Reading mutations in a minibinder against a CENP-V/GFA domain protein

The starting design is a helical minibinder of 74 residues, and modelling finds no reliable way to seat it on its target, a CENP-V/GFA domain-containing protein from a Gammaproteobacteria bacterium. Every structure and binding outcome here is computed, and none has been measured.

Target sequence: MNQQVHEGGCLCGAVRYKVTGEPFRANICHCRACQKRSGSSFGISTYFREEQVEFNRGERRVYRYQSDESGRFGNMEFCASCGGTVTWTAEFFPGARGIAGGSFDDPDWFEIKNHGWARSAQQRTCFPDDVEVFQQAIPPPST

Starting binder: GFAEMLRELSDEELVRYAVFFYEVPLSAEAFAEFARELFRRFEEDPEARRELSPEDIELIERGLREVEEEERRQ

Modelled complex:
Amino acid sequence: MNQQVHEGGCLCGAVRYKVTGEPFRANICHCRACQKRSGSSFGISTYFREEQVEFNRGERRVYRYQSDESGRFGNMEFCASCGGTVTWTAEFFPGARGIAGGSFDDPDWFEIKNHGWARSAQQRTCFPDDVEVFQQAIPPPST
Amino acid sequence: GFAEMLRELSDEELVRYAVFFYEVPLSAEAFAEFARELFRRFEEDPEARRELSPEDIELIERGLREVEEEERRQ
Repeated sequence: MNQQVHEGGCLCGAVRYKVTGEPFRANICHCRACQKRSGSSFGISTYFREEQVEFNRGERRVYRYQSDESGRFGNMEFCASCGGTVTWTAEFFPGARGIAGGSFDDPDWFEIKNHGWARSAQQRTCFPDDVEVFQQAIPPPST
Repeated sequence: GFAEMLRELSDEELVRYAVFFYEVPLSAEAFAEFARELFRRFEEDPEARRELSPEDIELIERGLREVEEEERRQ
């Protein structure tokens, strides 16, 4: 088996996970919800099939979130001890698991291919030349 | 819920998500929900099919047949 394993977790180490293989989507989102949930300039999202992800320990609590823009629900999951948001699911991606890109032990292993909601980006933001930048939602994948 | 979200999608979005769920495979159940909603729309408006990629529709038709055959085996 040639697929690599990547590990990560929350700040305090109580929640730990492993992912096997590549994400089917990796992006940066500049929407206000991602800014608020992260307390940062943007959110870094990696998406995997649920079977690629294994949570080994730690209690996670869930915050069910509804987008004001789309009306769609997500479930943000954070460490019960330190509050670190490490993972989530989204109603629109059943079977998928989101992992916060900054929660990996090595956060540089995945490639960011696009940015979404750039119209909401903080004023000091610069965008790399080699990514796709969308002013609104990142569109559904094309075949 | 999920069914209500599907009704909000354009026909093109629905096709793109159905193809995506088939190819990545996230959930056979979710793929089938996207596919069934698309074909329900075709029953109500047969002309909607003309405005969409025939290749994508054929792939979705094959995918749905596969899912329904698997359901019958269970």

Mutations are always in the binder. Each mutant is built from and compared with the baseline, the best design so far, and replaces it only if predicted to bind better.

1. Do F2L and F20W together help or harm binding? Result: They greatly improve predicted binding. The binder now has a defined pose, with L2 in helix 1 against target F92 and P94, and W20 in helix 2 among target F24, R25, F93, P140 and P141. The broad indole plausibly suits this largely nonpolar patch, though neither mutation can be credited separately. This mutant becomes the baseline.

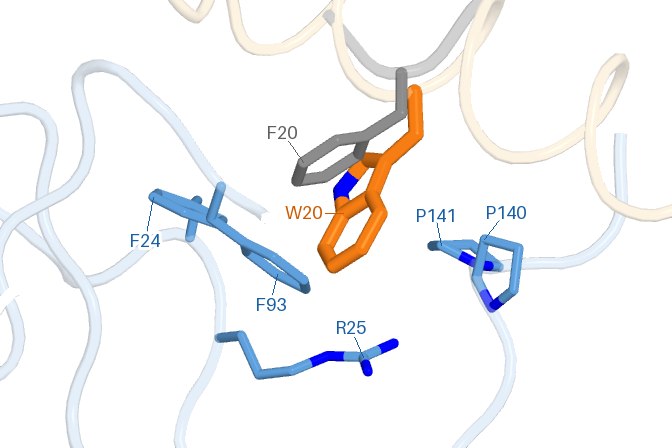
F20W near target F24, R25, F93, P140 and P141, with the old side chain gray, the new one orange and target residues blue. Only one of the repeated predictions is pictured each time, with dashes for its possible hydrogen bonds; the text goes by what most predictions agree on, which may be fewer bonds.

2. How would you characterise the impact of L2Y on the bound state? Result: The modelled bound state is stabilised. Tyrosine keeps leucine's contacts with target F92 and P94 and adds a hydrogen bond to the F92 backbone, while binder S27 comes against target P94. A ring tipped with a hydroxyl seems to serve both the nonpolar side chains and the polar backbone of this loop. Y2 joins the baseline.

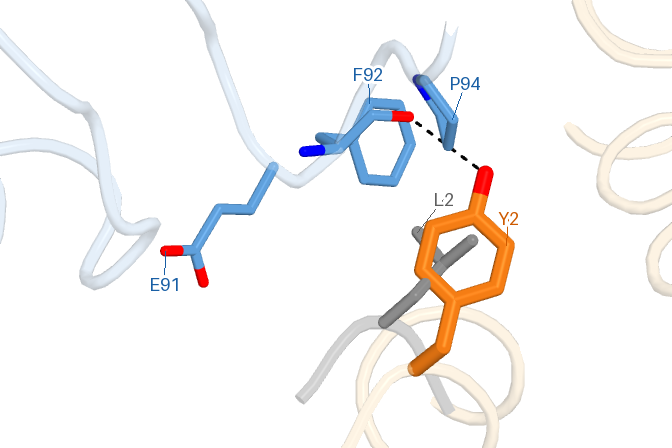
L2Y beside target E91, F92 and P94.

3. Does R16Y with S27L damage the interface? Result: Yes, predicted binding suffers badly, and the mutant has no dependable pose. In the baseline, R16 in helix 2 hydrogen-bonds to the backbone of target P140 and P141, and loop residue S27 rests on target P94. Losing arginine's hydrogen bonds or crowding the loop with leucine could each be responsible.

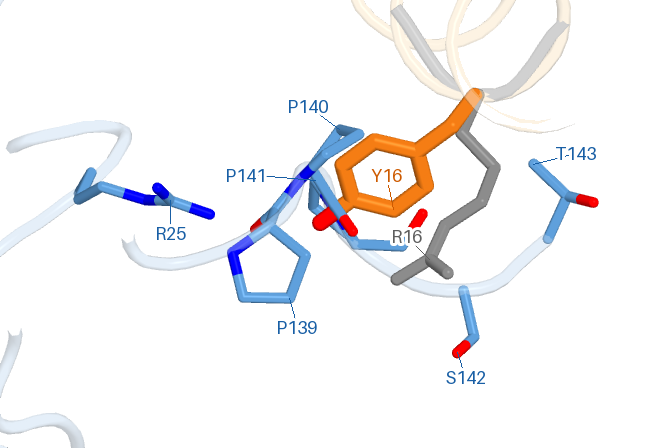
R16Y laid onto the earlier pose, near target R25 and P139 to T143.

4. True or false: the E23R, F34M mutant binds less tightly than the baseline. Result: False; it is predicted to bind more tightly. The direct contacts explain little. R23 in helix 2 only grazes target T143, where glutamate had no lasting contact, and M34 in helix 3 touches target F92 more lightly than phenylalanine did. The gain may come from resettling elsewhere: binder M5, L6 and P25 pick up target E91, F92 and R49 respectively, although binder L26 leaves target A96. Both mutations enter the baseline.

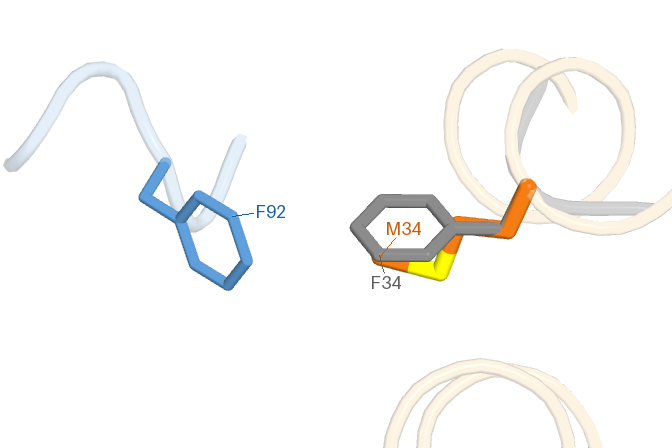
F34M next to target F92.

5. Do W20F and P25G leave binding intact? Result: No, they impair predicted binding. The smaller ring at 20 keeps target F24 and P141 but loses R25, F93 and P140. Glycine in the binder's loop drops proline's backbone hydrogen bond to target R49 and only brushes that residue, perhaps because the loop is more flexible. New contacts, including a hydrogen bond from binder R16 to target S142, do not compensate.

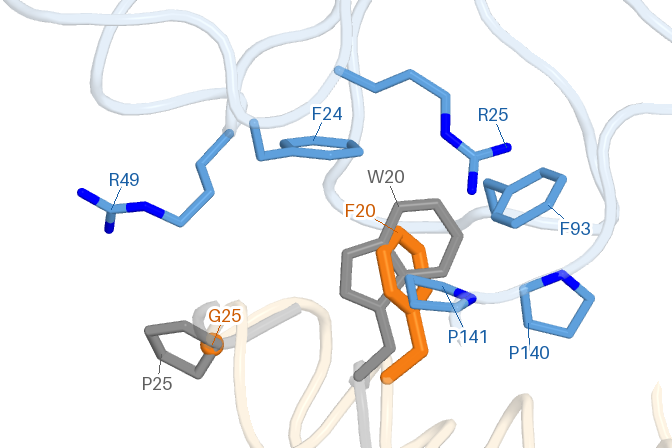
W20F and P25G with target F24, R25, R49, F93, P140 and P141.

6. What is the impact of R16Y and F21A on the bound state? Result: The modelled bound state is strongly destabilised. Y16 hydrogen-bonds to the backbone of target I138 in place of P140 and P141, and alanine at 21 in helix 2 gives up the contact with target F93. The pose shifts: binder E13 forms a salt bridge with target R72, but binder Y2 loses its hold on target F92.

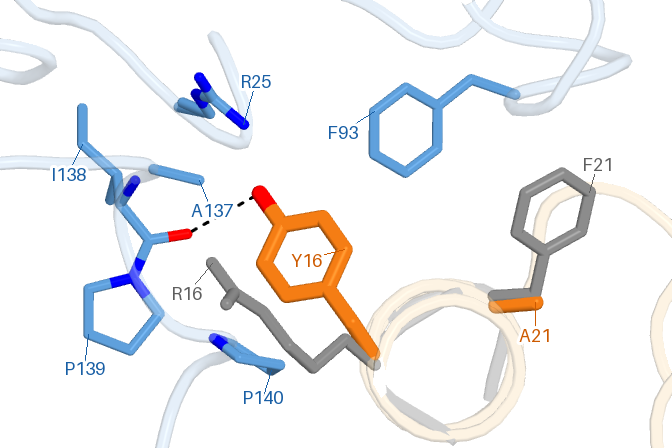
R16Y and F21A near target F93 and A137 to P140, with the old binder laid onto the new pose.

7. Can you tell whether Y2F damages the interface? Result: It does; binding is expected to suffer. Phenylalanine still lies against target F92 and P94 but cannot hydrogen-bond to the F92 backbone, and binder L6 also loses touch with that residue. Since only a hydroxyl is removed, and leucine likewise trails tyrosine, the hydrogen bond is the likely source of Y2's advantage.

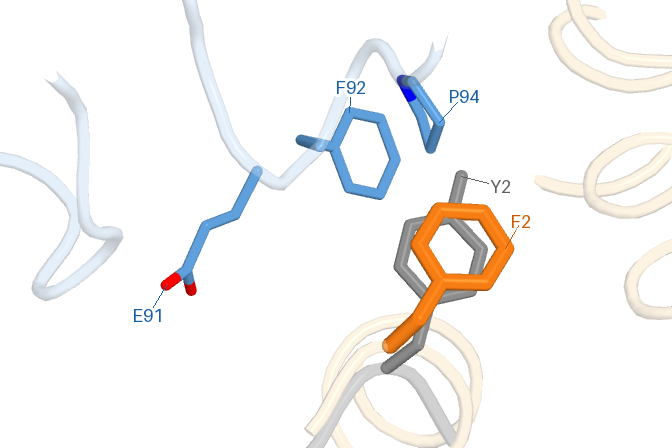
Y2F beside target E91, F92 and P94.

8. True or false: the F21Y, L26A mutant binds less tightly than the baseline. Result: True, it is predicted to bind much less tightly. Y21 keeps target F93 and even adds a hydrogen bond to the backbone of target P94. However, shortening loop residue 26 trades target F24 for G95, binder P25 lets go of target R49, and binder L6 leaves target F92. The added bond apparently cannot offset these losses, though either mutation could cause them.

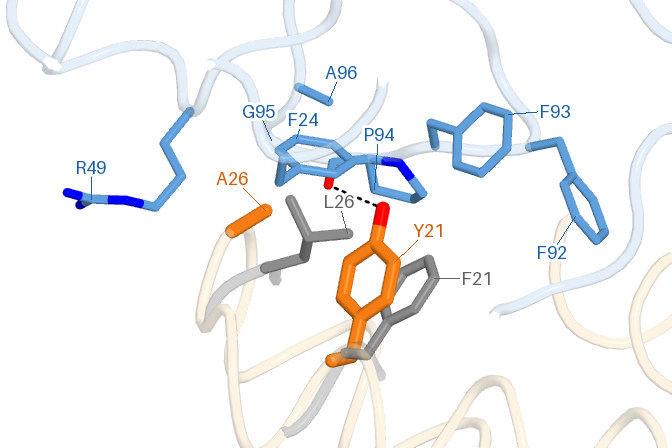
L26A and F21Y with target F24, R49 and F92 to A96.

9. Does binding stay intact with R16Y and D56L? Result: No, predicted binding is severely impaired. D56 in helix 5 hydrogen-bonds to target T143, which a leucine side chain cannot do, and L56 finds no lasting contact. Y16 again bonds to the backbone of target I138, and binder Y2 again comes off target F92. The same shift appears in mutant 6, suggesting that it stems from the shared R16Y.

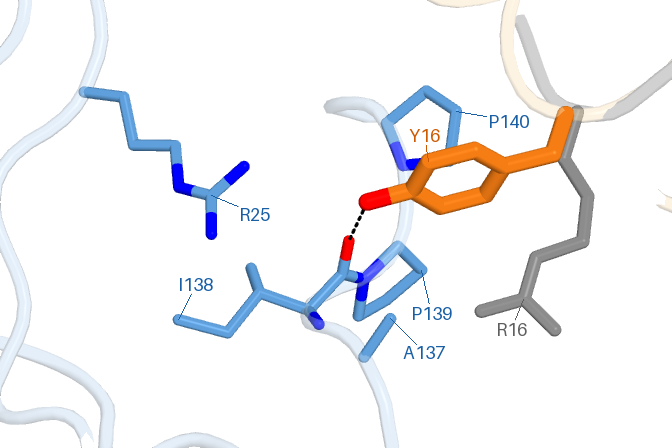
R16Y near target R25 and A137 to P140, with the old binder laid onto the new pose.

10. How would you describe the effect of M5I and W20Y on the bound state? Result: It is predicted to be greatly destabilised. I5 in helix 1 retains methionine's contacts with target R72, E91 and F92, although neighbouring L6 loses target F92. Y20 keeps target F24 and P141 but no longer reaches R25, F93 or P140. The smaller ring is the more visible suspect, but branched isoleucine may contribute.

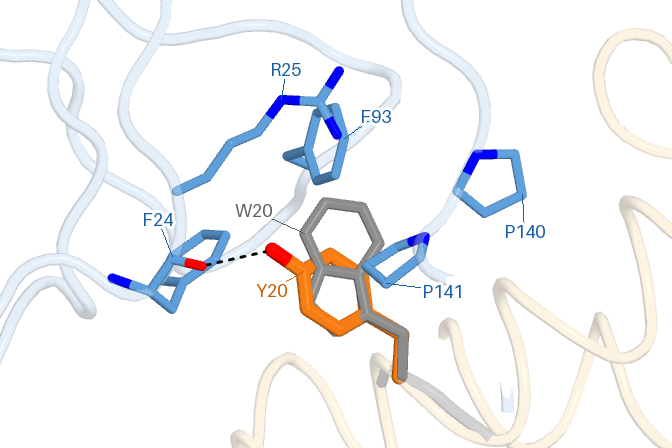
W20Y among target F24, R25, F93, P140 and P141.

11. Does combining R16Y with W20Y damage the interface? Result: Yes, modelled binding suffers heavily. Here Y20 keeps most of tryptophan's partners, missing only target R25. Y16 once more moves its hydrogen bond to the backbone of target I138, and binder Y2 parts from target F92. The salt bridge between binder E13 and target R72 returns without rescuing the design.

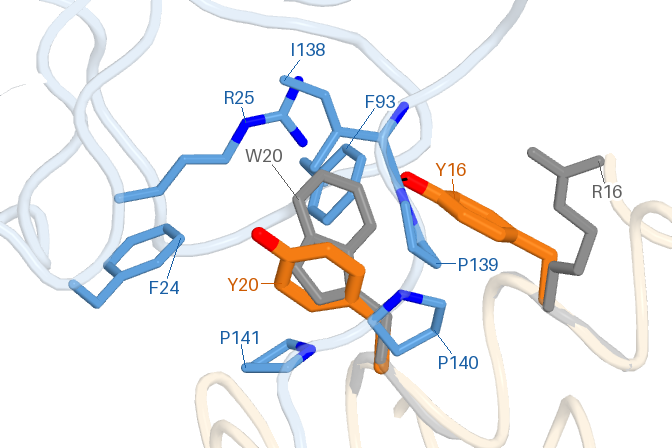
W20Y and R16Y near target F24, R25, F93 and I138 to P141, with the old binder laid onto the new pose.

12. True or false: the W20Q, F21L mutant binds less tightly than the baseline. Result: True, its predicted binding is far weaker. Glutamine keeps only target P140 from tryptophan's patch, and L21 scarcely reaches target F93. Binder M5 also leaves target R72 and E91, and binder P25 loses its hydrogen bond to target R49. Removing both aromatic side chains probably leaves too little flat surface against the target's rings.

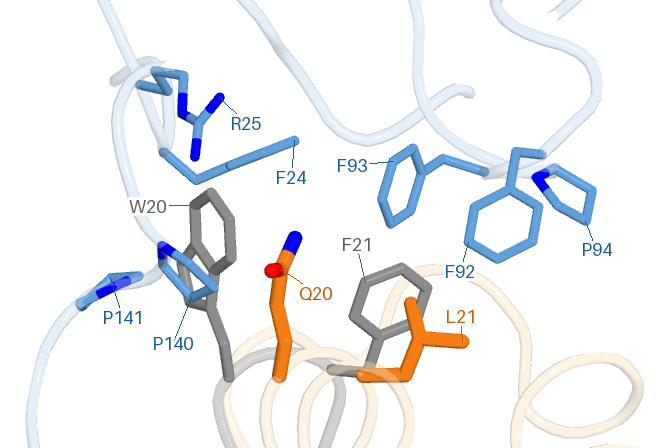
W20Q and F21L with target F24, R25, F92 to P94, P140 and P141.

13. Do L9V and R23K leave binding intact? Result: No, they weaken predicted binding. Loop residue 9 still meets target F92 as valine, while K23 loses arginine's faint touch on target T143. These small local changes explain little. The cost may be indirect, since binder M5 slips from target R72 and E91 and the hydrogen bond from binder P25 to target R49 disappears.

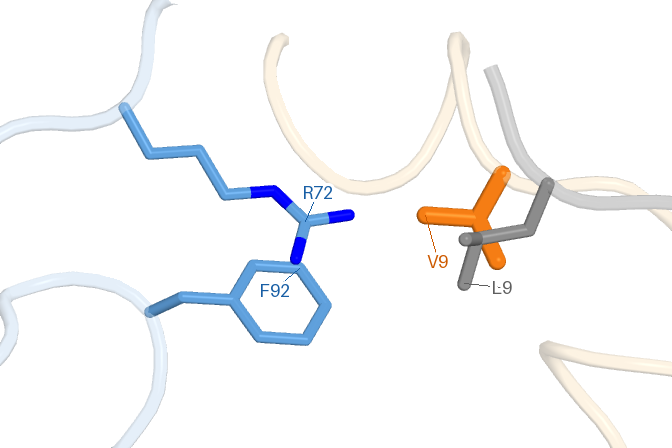
L9V beside target R72 and F92.

14. How would you characterise the impact of R16M and R23Q on the bound state? Result: The computed bound state is sharply destabilised, and no convincing pose remains. Methionine is long and flexible like arginine but cannot donate its hydrogen bonds to the backbone of target P140 and P141. With R23 only skimming target T143, position 16 is the likelier cause, although the mutant also sheds positive charge at 23.

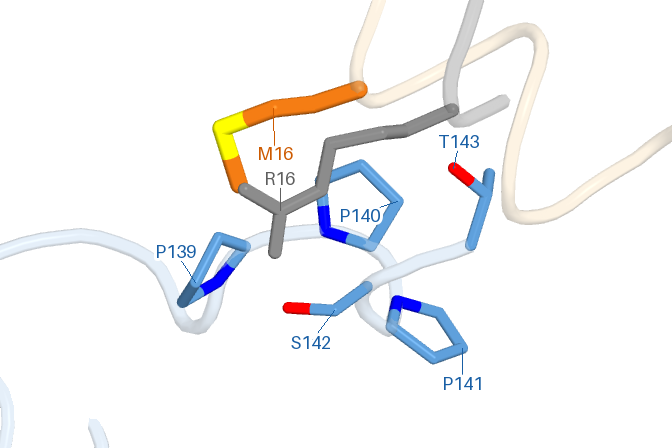
R16M laid onto the earlier pose, near target P139 to T143.

15. Would you say that A30M damages the interface? Result: Yes, binding is predicted to suffer. Alanine in helix 3 sits against target P94, and methionine extends to F92 as well. Yet binder Y2 loses both its hydrogen bond and its packing with target F92, and binder Y17 loses target F93. The longer side chain seems to displace more valuable contacts than it adds.

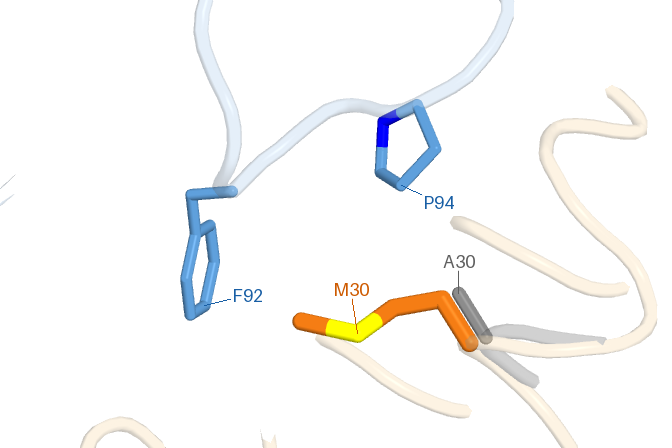
A30M beside target F92 and P94.

16. True or false: the Y2F, Y17D mutant binds less tightly than the baseline. Result: True, predicted binding is far weaker, and the binder cannot be placed reliably. In the baseline, Y17 in helix 2 lies against target F92, F93 and P140. Y2F alone is milder and keeps a pose, so the further damage probably comes from putting a short, charged aspartate into this nonpolar site.

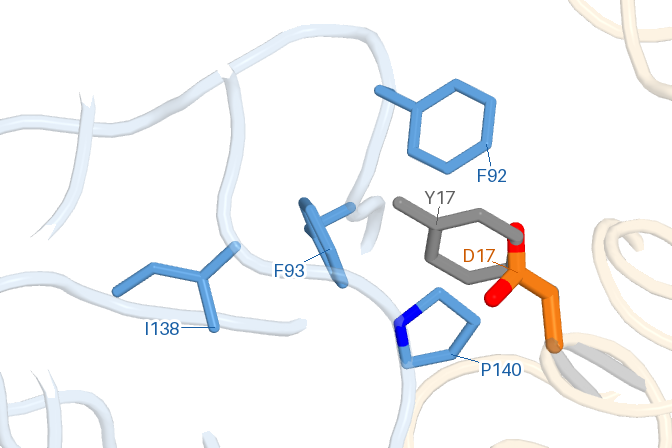
Y17D laid onto the earlier pose, near target F92, F93, I138 and P140.

17. Do W20F and M34L leave binding intact? Result: No, they greatly impair predicted binding. As in mutant 5, F20 holds target F24 and P141 but loses R25, F93 and P140. L34 gives up methionine's light touch on target F92, binder L6 also leaves F92, and binder M5 leaves target R72. Reduced coverage at 20 probably contributes, though its share cannot be separated.

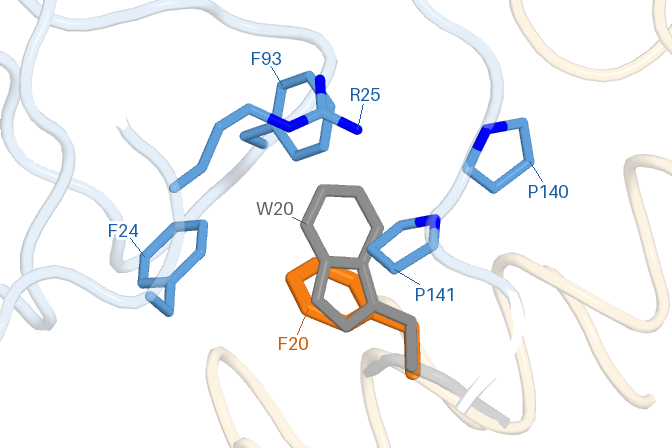
W20F among target F24, R25, F93, P140 and P141.

The best design is mutant 4, which differs from the start by F2Y, F20W, E23R and F34M. It has a confidently modelled interface and far better predicted binding than the starting design.

Final binder: GYAEMLRELSDEELVRYAVWFYRVPLSAEAFAEMARELFRRFEEDPEARRELSPEDIELIERGLREVEEEERRQ

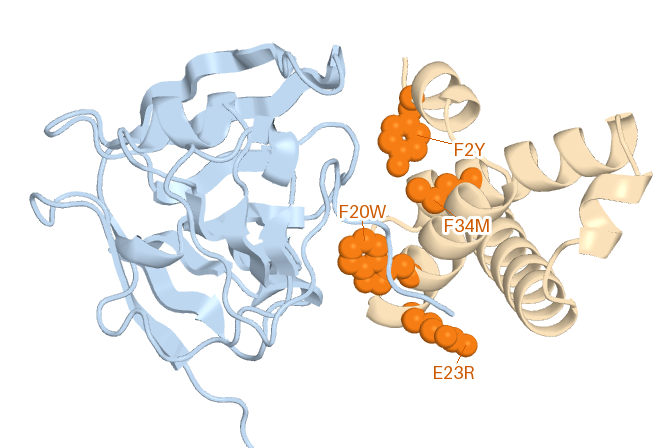
The final complex, with the target pale blue, the binder pale orange and side chains that differ from the start as orange spheres.

The predictions favor a binder that covers the target's F92 to P94 loop and neighbouring F24 with nonpolar side chains while hydrogen-bonding to exposed backbone. On the binder, position 2 does best with tyrosine, whose hydroxyl can reach the target F92 backbone. Tryptophan at 20 spans target F24, R25, F93, P140 and P141, supported by aromatic rings at 17 and 21. Arginine at 16 anchors the backbone of target P140 and P141. Every mutant that replaces R16 or W20 fares worse, although each carries a second mutation.

Around this core, the models favor keeping binder M5, L6 and L9 against target F92, binder P25 and L26 against target R49 and F24, and binder D56 bonded to target T143. Binder R23 and M34 help as a pair, for reasons their own contacts leave unclear. The predictions argue against bulk at binder position 30, aspartate at 17, smaller side chains at 20, and new contacts gained at the expense of those made by Y2 and R16.